Interviewer: The target is an R3H domain-containing protein: MTDTDTTAPEATEAGTDTLTRLEQEGEIAADYLEGLLDIADLDGDIDMDVEADRAVVSVVSEGTSRDLQKLVGRDGEVLEALQELTRLAVHRETGDRSRLMLDIAGFRARKREELTELGEQAAKEAKRSGEPVKLRPMTPFERKVVHDAVKAAGLRSESEGEEPQRCVVVLP

The starting minibinder is: PSKYSIKFVLKKLPILYIKFVESMGKEGEDPDVMKKKFKKYLKENVDDKELLDLLLEIADELDDDDDDY

The two are predicted to dock like this:
């Protein structure tokens, strides 16, 4: 072998320590959620990952996810509460506040896909018509997904109005 | 001594929240209004005083306005 015995600098201990901490958060969260599923008499599998310096935990089902929809609620309001409770369970175990993200039955993933498509369609319409396109009111996170999709399509967008009526306007 | 572990109470609370949301209309509510209504729901639907006290304590932590991400 030729010339490459030099190794890259080792990862910092801070980077390794952060990954270990996030993996611990995921394990604590998974344990909490398994207990919840058991008490609720629901079936689900728990998938754990680390993304963007956050523990990411997903509750999924291979079959129908109809029963899991109870853990999401109509507009994700139950899911939001469950995320805060899961973060609290982690906080009580570790002593540190968690930025863990929880998804159930793919709700957040589907919402992101829907909002991305919405932004893409709005951008196409704005280009076609030469007129601004005003979208329905949505939450700050939902507006960010739309803004990102519009930017990726090569256009600009702005948020208009005040909560809860604040919406995205896509500019031609 | 409490007959309810904290882990049990933390698992019970989301089940009660699901039932609370199902009992509400389909209106979007301000988060502060929702928290107040949920605590009222707990008081009306949990007979065991020891359990109720623990549930209310944790519910006060649910939407800490210190950091809402």
């Amino acid at each position: 072998m030729t010339d490459t015995d030099t190794t890259a600098p080792e990862a910092t201990e801070a980077g390794t320590d952060t990954l270990t901490r996030l993996e611990q958060e995921g394990e604590i969260a998974a344990d909490y959620l398994e207990g919840l599923l058991d008490i609720a008499d629901l079936d689900g599998d728990i998938d754990m990952d680390v993304e963007a310096d956050r523990a990411v935990v997903s509750v999924v089902s291979e079959g129908t996810s109809r029963d899991l929809q109870k853990l999401v609620g109509r507009d994700g309001e139950v899911l939001e509460a469950l995320q805060e409770l899961t973060r609290l369970a982690v906080h009580r175990e570790t002593g540190d506040r968690s930025r863990l993200m929880l998804d159930i039955a793919g709700f957040r993933a589907r919402k992101r896909e829907e909002l991305t498509e919405l932004g893409e369609q709005a951008a196409k319409e704005a280009k076609r018509s030469g007129e601004p396109v005003k979208l329905r009111p949505m939450t700050p996170f939902e507006r960010k997904v739309v803004h990102d999709a519009v930017k990726a399509a090569g256009l600009r967008s702005e948020s208009e109005g005040e909560e809860p009526q604040r919406c995205v306007v896509v500019l031609p | 001594p409490s007959k309810y572990s904290i882990k049990f109470v933390l698992k019970k609370l989301p089940i009660l929240y699901i039932k609370f949301v199902e009992s509400m209309g389909k209106e979007g509510e301000d988060p502060d209004v929702m928290k107040k209504k949920f605590k009222k729901y707990l008081k009306e639907n949990v007979d065991d005083k020891e359990l109720l006290d623990l549930l209310l304590e944790i519910a006060d932590e649910l939407d800490d306005d210190d950091d809402d991400y």

Designer: Every structure and binding outcome here is computed, not measured in an experiment.

Interviewer: The first mutant swaps leucine 10 to phenylalanine, leucine 13 to valine and isoleucine 18 to leucine. On the target, Leu10 touches Tyr32, Leu88 and Ala89, Leu13 meets Leu85, and Ile18 meets Lys70 and Val78. Would it bind less well?

Designer: Yes, less well in the prediction, with no reliable placement. All three stay hydrophobic, so shape may matter.

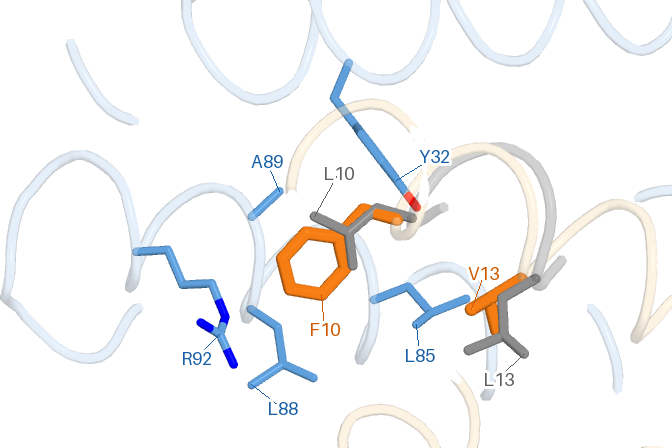
Leucine 10 to phenylalanine and leucine 13 to valine near the target's Tyr32 and Leu85, with old side chains gray, new ones orange and target residues blue. Each close-up shows one of several predicted models, with close polar atoms joined by dashes; a bond that most other predictions lack is treated as absent in the text.

Interviewer: Take leucine 10 to isoleucine, lysine 26 to arginine and glutamate 61 to glutamine. Lys26 grazes the target's Arg74, while Glu61 salt-bridges its Arg92. Gain or loss?

Designer: A predicted loss, with the pose uncertain. Glutamine lacks the charge for that bridge, but no swap is isolated.

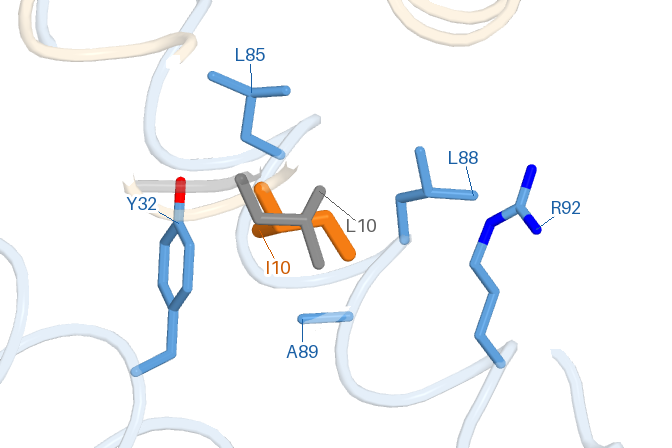
Leucine 10 to isoleucine near the target's Tyr32, Leu88 and Ala89.

Interviewer: Consider lysine 11 to serine, valine 21 to glycine, glutamate 61 to aspartate and leucine 62 to tryptophan. On the target, Lys11 touches Tyr32, Gly35 and Ile39, Val21 meets Glu77 and Val78, and Leu62 meets Glu84 and Leu85. Does binding improve?

Designer: No, predicted binding is worse. Without a dependable pose, contacts can't explain why.

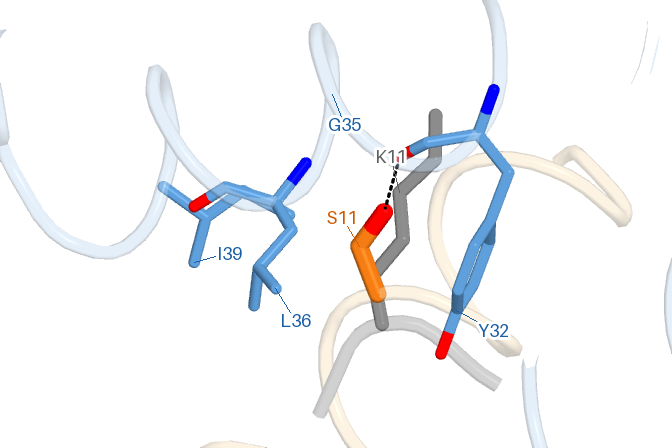
Lysine 11 to serine near the target's Tyr32, Gly35 and Ile39.

Interviewer: At sites we've covered, how would leucine 10 to isoleucine, lysine 11 to glutamine, glutamate 61 to phenylalanine and leucine 62 to isoleucine change the interaction?

Designer: They are expected to weaken it, and the binder finds no convincing position. The starting design remains the parent.

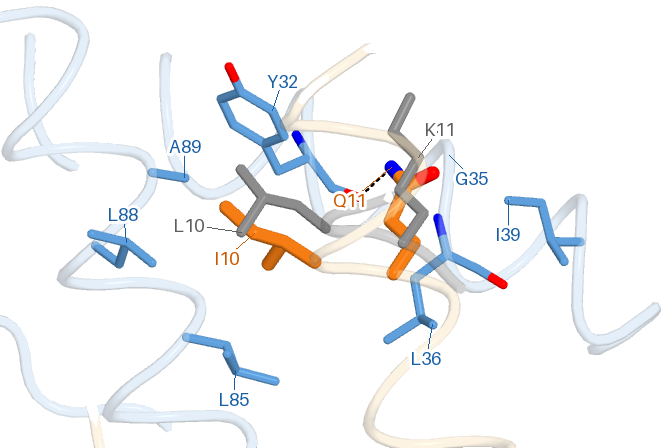
Leucine 10 to isoleucine and lysine 11 to glutamine near the target's Tyr32, Ile39 and Leu88.

Interviewer: Take aspartate 30 to serine, isoleucine 58 to glutamate and aspartate 65 to tyrosine. Neither aspartate holds a contact, and Ile58 brushes the target's Leu85 and Leu88. Would this mutant bind less well?

Designer: No, it is predicted to bind better and becomes the parent. Glu58 takes over from Glu61 in bridging the target's Arg92, Tyr65 rests against its Glu84, and Ser30 stays free. Removing an acid near Glu84 may also ease repulsion.

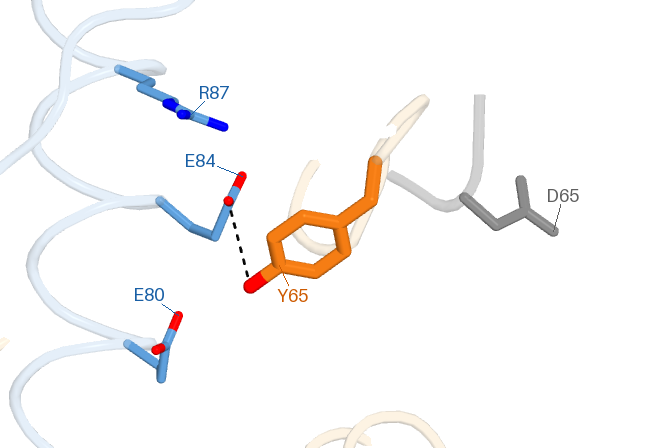
Aspartate 65 to tyrosine near the target's Glu80, Glu84 and Arg87, with the old binder overlaid on the new pose.

Interviewer: What about proline 14 to glycine with valine 21 to alanine? Pro14 sits against the target's Leu36, Leu82 and Leu85, and Val21 against its Val78. Gain or loss?

Designer: A large predicted gain, giving a new parent. Both replacements only skim the target, so contacts don't explain it. Perhaps losing proline relaxes the first helix, or smaller residues let it settle better.

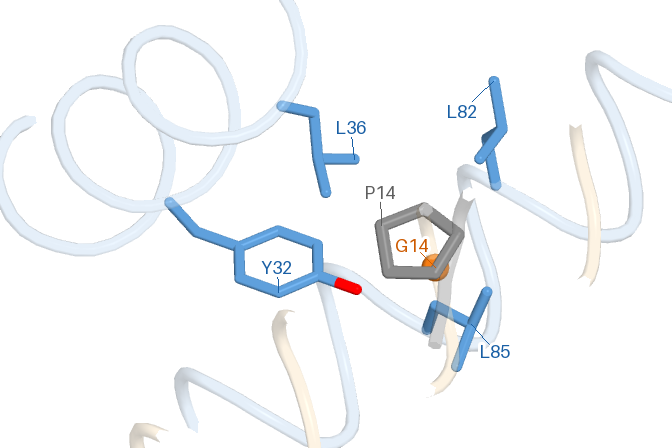
Proline 14 to glycine near the target's Leu36, Leu82 and Leu85.

Interviewer: Do leucine 10 to glutamine and glutamate 29 to aspartate improve binding? Leu10 now touches the target's Leu88, Ala89 and Arg92, and Glu29 grazes its Glu77.

Designer: No, computed binding falls. Gln10 keeps a backbone hydrogen bond to the target's Tyr32 but leaves Leu88 and Arg92, and Asp29 is unengaged. A polar amide probably suits that greasy patch poorly.

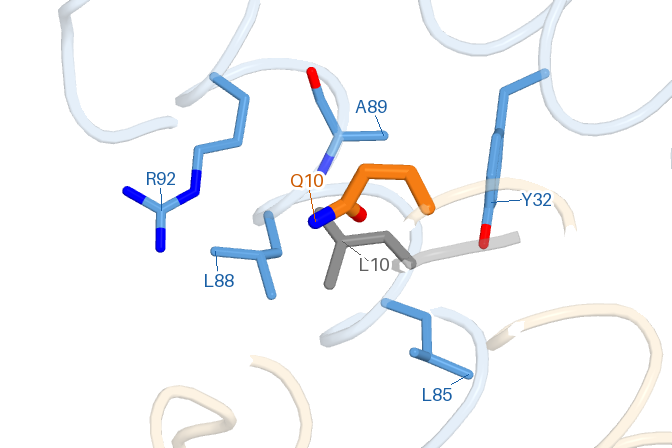
Leucine 10 to glutamine near the target's Tyr32, Leu88 and Ala89.

Interviewer: Consider tyrosine 4 to histidine, phenylalanine 8 to asparagine, lysine 11 to tyrosine and tyrosine 69 to histidine. The first two lack steady partners. Lys11 touches the target's Gly35 and Ile39, and Tyr69 its Arg54 and Lys144. How would the interaction change?

Designer: It would weaken, by prediction. Tyr11 adds contacts, including a hydrogen bond to the target's Asp31 backbone, but His69 lets go and the binder's Asp67 loses its bridge to the target's Arg87. The tail's losses may outweigh the additions.

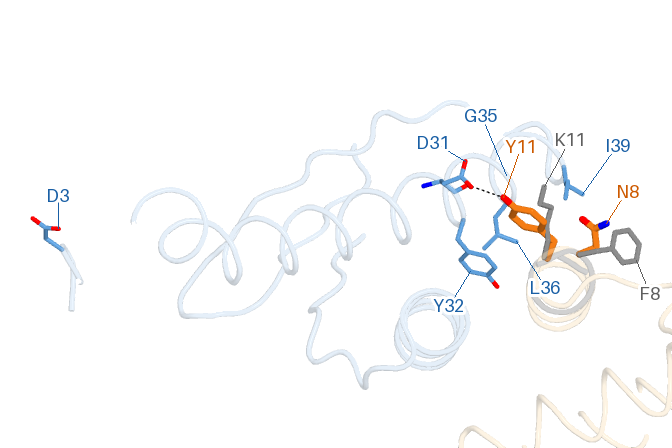
Lysine 11 to tyrosine and phenylalanine 8 to asparagine near the target's Asp31, Tyr32 and Ile39.

Interviewer: Take alanine 21 to phenylalanine, glutamate 22 to valine and leucine 62 to phenylalanine. On the target, Ala21 skims Val78, Glu22 salt-bridges Lys70, and Leu62 touches Glu84 and Leu85. Would it bind less well?

Designer: Yes, far less well in the model. Phe21 reaches the target's Gly73, Glu77 and Val78, but the bridge disappears and Phe62 keeps only Leu85. The rings may be too bulky.

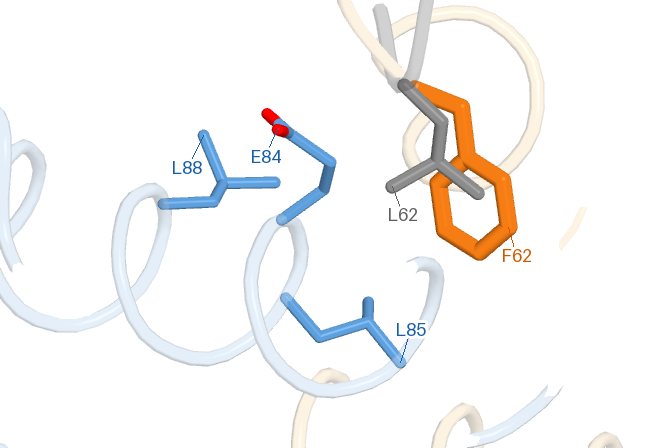
Leucine 62 to phenylalanine near the target's Glu84, Leu85 and Leu88.

Interviewer: Consider leucine 10 to valine, isoleucine 18 to threonine, glutamate 58 to aspartate and glutamate 61 to leucine. These residues meet the target's Leu88 patch, Leu71, Arg92 and Leu88, respectively. Gain or loss?

Designer: A large predicted loss, with no trustworthy pose. Shortening several contacting side chains may leave their partners out of reach.

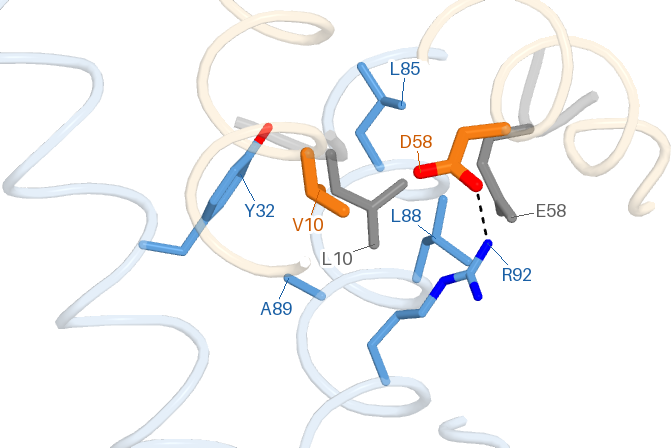
Leucine 10 to valine and glutamate 58 to aspartate near the target's Leu88 and Arg92.

Interviewer: Take phenylalanine 8 to tyrosine, lysine 11 to glutamine, glycine 28 to lysine and aspartate 66 to serine. Phe8 and Asp66 are unengaged, Lys11 meets the target's Gly35 and Ile39, and Gly28 brushes its Arg74 and Glu77. Does binding improve?

Designer: Yes, predicted binding rises, making this the parent. On the target, Gln11 hydrogen-bonds to Tyr32's backbone, Lys28 salt-bridges Asp75 and touches Pro164, and Ser66 meets Glu84. Tyr8 stays free. The added polar pairings plausibly help, though credit is shared.

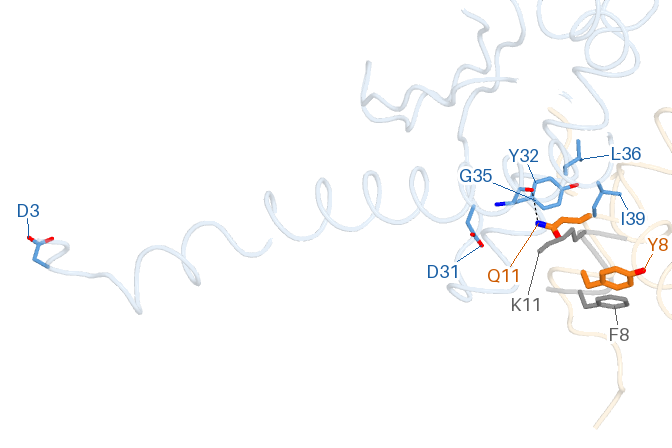
Lysine 11 to glutamine and phenylalanine 8 to tyrosine near the target's Asp31, Tyr32 and Gly35.

Interviewer: How would glutamate 22 to arginine, glutamate 29 to glutamine and tyrosine 69 to leucine change things? The glutamates graze the target's Lys70 and Pro164, respectively. Tyr69 lies against its Pro140 and Lys144, hydrogen-bonding to Arg54 and, through backbone bonds, to Arg143, Ser159 and Arg166.

Designer: They would greatly weaken the modelled interaction. Leu69 abandons that network, just brushing the target's Arg87, Gln29 is free, and Arg22 brings positive charge beside the target's Lys70. Lost anchoring and repulsion could both contribute.

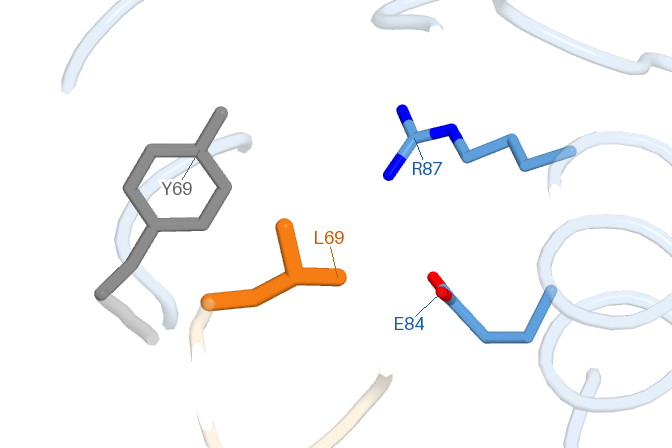
Tyrosine 69 to leucine near the target's Glu84 and Arg87, with the old binder overlaid on the new pose.

Interviewer: Consider leucine 10 to glycine, glutamate 58 to serine, tyrosine 65 to tryptophan and tyrosine 69 to methionine. Besides the contacts we've discussed, Tyr65 now touches the target's Glu84, Arg87, Leu88, His91 and Arg97, hydrogen-bonding to His91. Would it bind less well?

Designer: Yes, predicted binding is far poorer, and the pose shifts. Gly10 keeps only its backbone bond, Ser58 hydrogen-bonds to the target's Arg92, and Trp65 and Met69 move to its Ala81 and Phe141. Several anchors seem disrupted together.

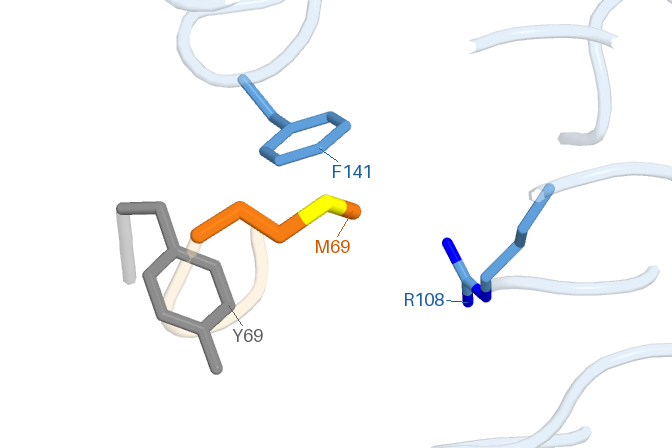
Tyrosine 69 to methionine near the target's Arg108 and Phe141, with the old binder overlaid on the new pose.

Interviewer: Take glutamine 11 to tryptophan, leucine 13 to tyrosine, isoleucine 18 to valine and lysine 26 to arginine. They currently meet the target's Tyr32 and Gly35, Leu85, Leu71 and Arg74, respectively. Gain or loss?

Designer: A computed loss. Trp11 adds the target's Leu36 and Ile39, Tyr13 keeps Leu85, and Arg26 makes a backbone bond to Arg74, but Val18 hardly reaches Leu71. Extra bulk may unsettle the fit elsewhere.

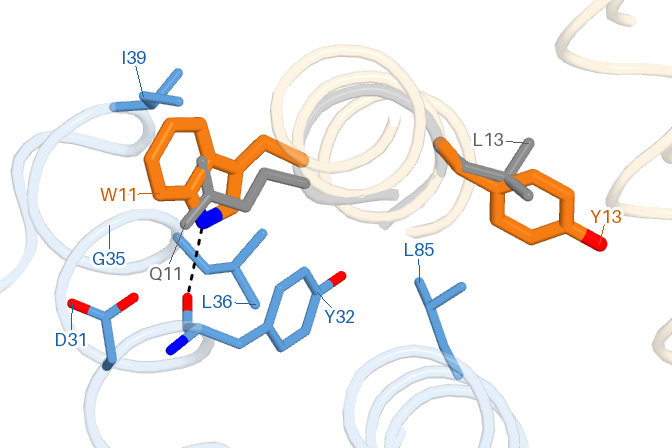
Glutamine 11 to tryptophan and leucine 13 to tyrosine near the target's Tyr32, Ile39 and Leu85.

Interviewer: Do leucine 13 to phenylalanine and isoleucine 15 to methionine improve binding? Leu13 touches the target's Leu85, and Ile15 its Leu36, Ile39 and Ala40.

Designer: No, it is predicted to worsen. Phe13 keeps its partner, but Met15 loses the target's Leu36, and the binder's tail loses its bonds to the target's Arg54 and Arg87. Reshaping this helix may disturb distant contacts.

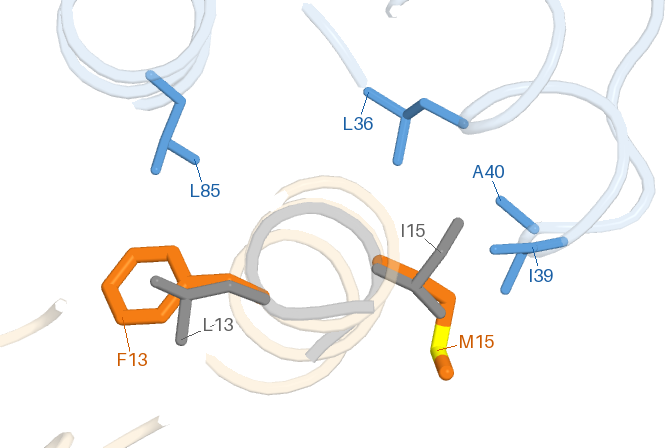
Isoleucine 15 to methionine and leucine 13 to phenylalanine near the target's Leu36, Ile39 and Leu85.

Interviewer: How would lysine 26 to aspartate and glutamate 29 to phenylalanine change the interaction? Lys26 leans on the target's Arg74, and Glu29 skims its Pro164.

Designer: They likely wouldn't change predicted binding, so the parent stays. Asp26 salt-bridges the target's Arg74, while Phe29 finds no partner. A loop's bridge may add little when water competes for the charges.

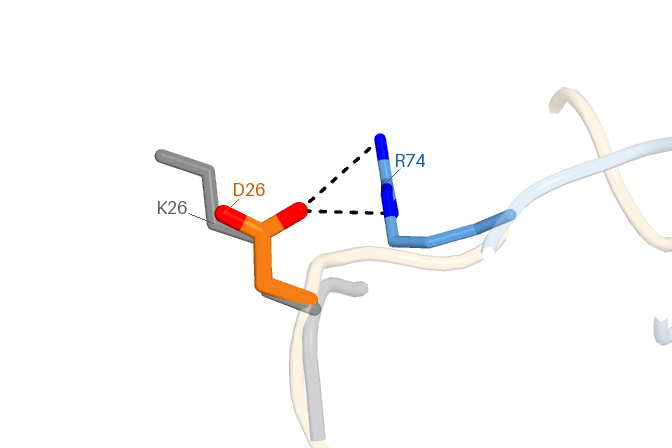
Lysine 26 to aspartate beside the target's Arg74.

Interviewer: Consider leucine 13 to tryptophan and leucine 62 to lysine. Both leucines touch the target's Leu85, and Leu62 also its Glu84. Would this bind less well?

Designer: Yes, far less well by prediction. Trp13 keeps its contact, but Lys62 disengages and the binder's Tyr65 loses the target's Leu88. Charge probably suits that largely hydrophobic spot poorly, though the tryptophan may share responsibility.

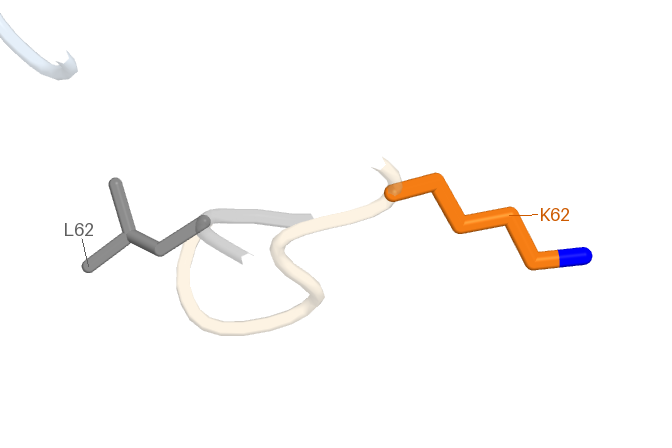
Leucine 62 to lysine, with the old binder overlaid on the new pose and no target residue near enough to draw.

Interviewer: Take glycine 25 to leucine, serine 30 to proline, glutamate 61 to proline and tyrosine 69 to arginine. On the target, Gly25 makes a backbone bond to Arg74, Ser30 grazes Glu163 and Pro164, Glu61 brushes Leu88 and Arg92, and Tyr69 holds its network. Gain or loss?

Designer: A large predicted loss. Leu25 loses the bond, Pro30 and Arg69 are unengaged, and the binder's Lys28 loses its bridge. Pro61 touches the target's Leu88 but may strain its own helix, and the tyrosine's basic site probably repels arginine.

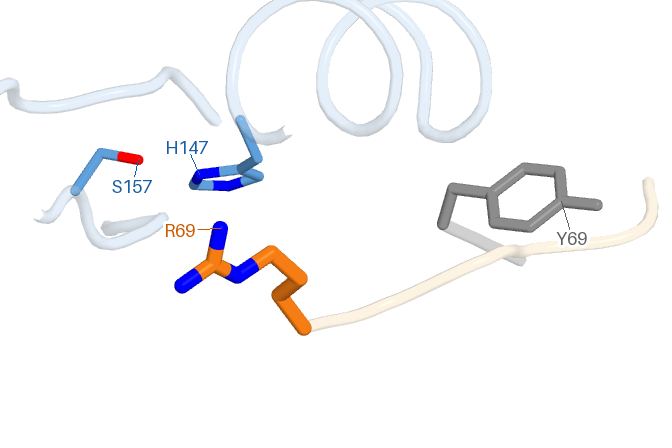
Tyrosine 69 to arginine near the target's His147 and Ser157, with the old binder overlaid on the new pose.

Interviewer: Which design comes out best?

Designer: The eleventh mutant, which also carries the swaps of the fifth and sixth. It has a confidently modelled interface and is predicted to bind far better than the start: PSKYSIKYVLQKLGILYIKFAESMGKEKESPDVMKKKFKKYLKENVDDKELLDLLLEEADELDDYSDDY

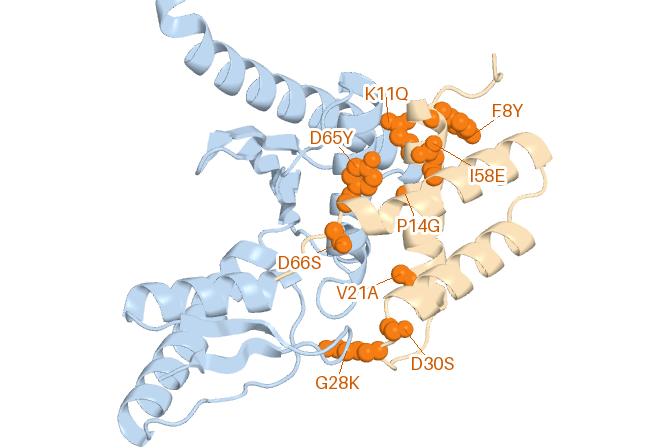
The final complex, with the target pale blue, the binder pale orange and side chains that differ from the start as orange spheres.

Interviewer: What does this target want from a binder?

Designer: The predictions favor aliphatic side chains at binder positions 10, 13, 15, 18 and 62, against the target's Tyr32, Leu36, Ile39, Leu71, Leu85 and Leu88, with small residues at binder positions 14 and 21. Around that core, they favor Gln11 for the target's Tyr32 backbone, Gly25 for its Arg74, Lys28 for its Asp75 and Glu58 for its Arg92. Tyrosines at binder positions 65 and 69 combine ring packing with hydrogen bonds, while the binder's Asp67 and Asp68 pair with the target's Arg87 and Arg166.

Avoid bulky rings or polar replacements at the aliphatic positions, positive charge beside the target's Lys70, and replacing the binder's Tyr69. Every mutant combines swaps, so each single-position preference remains an inference.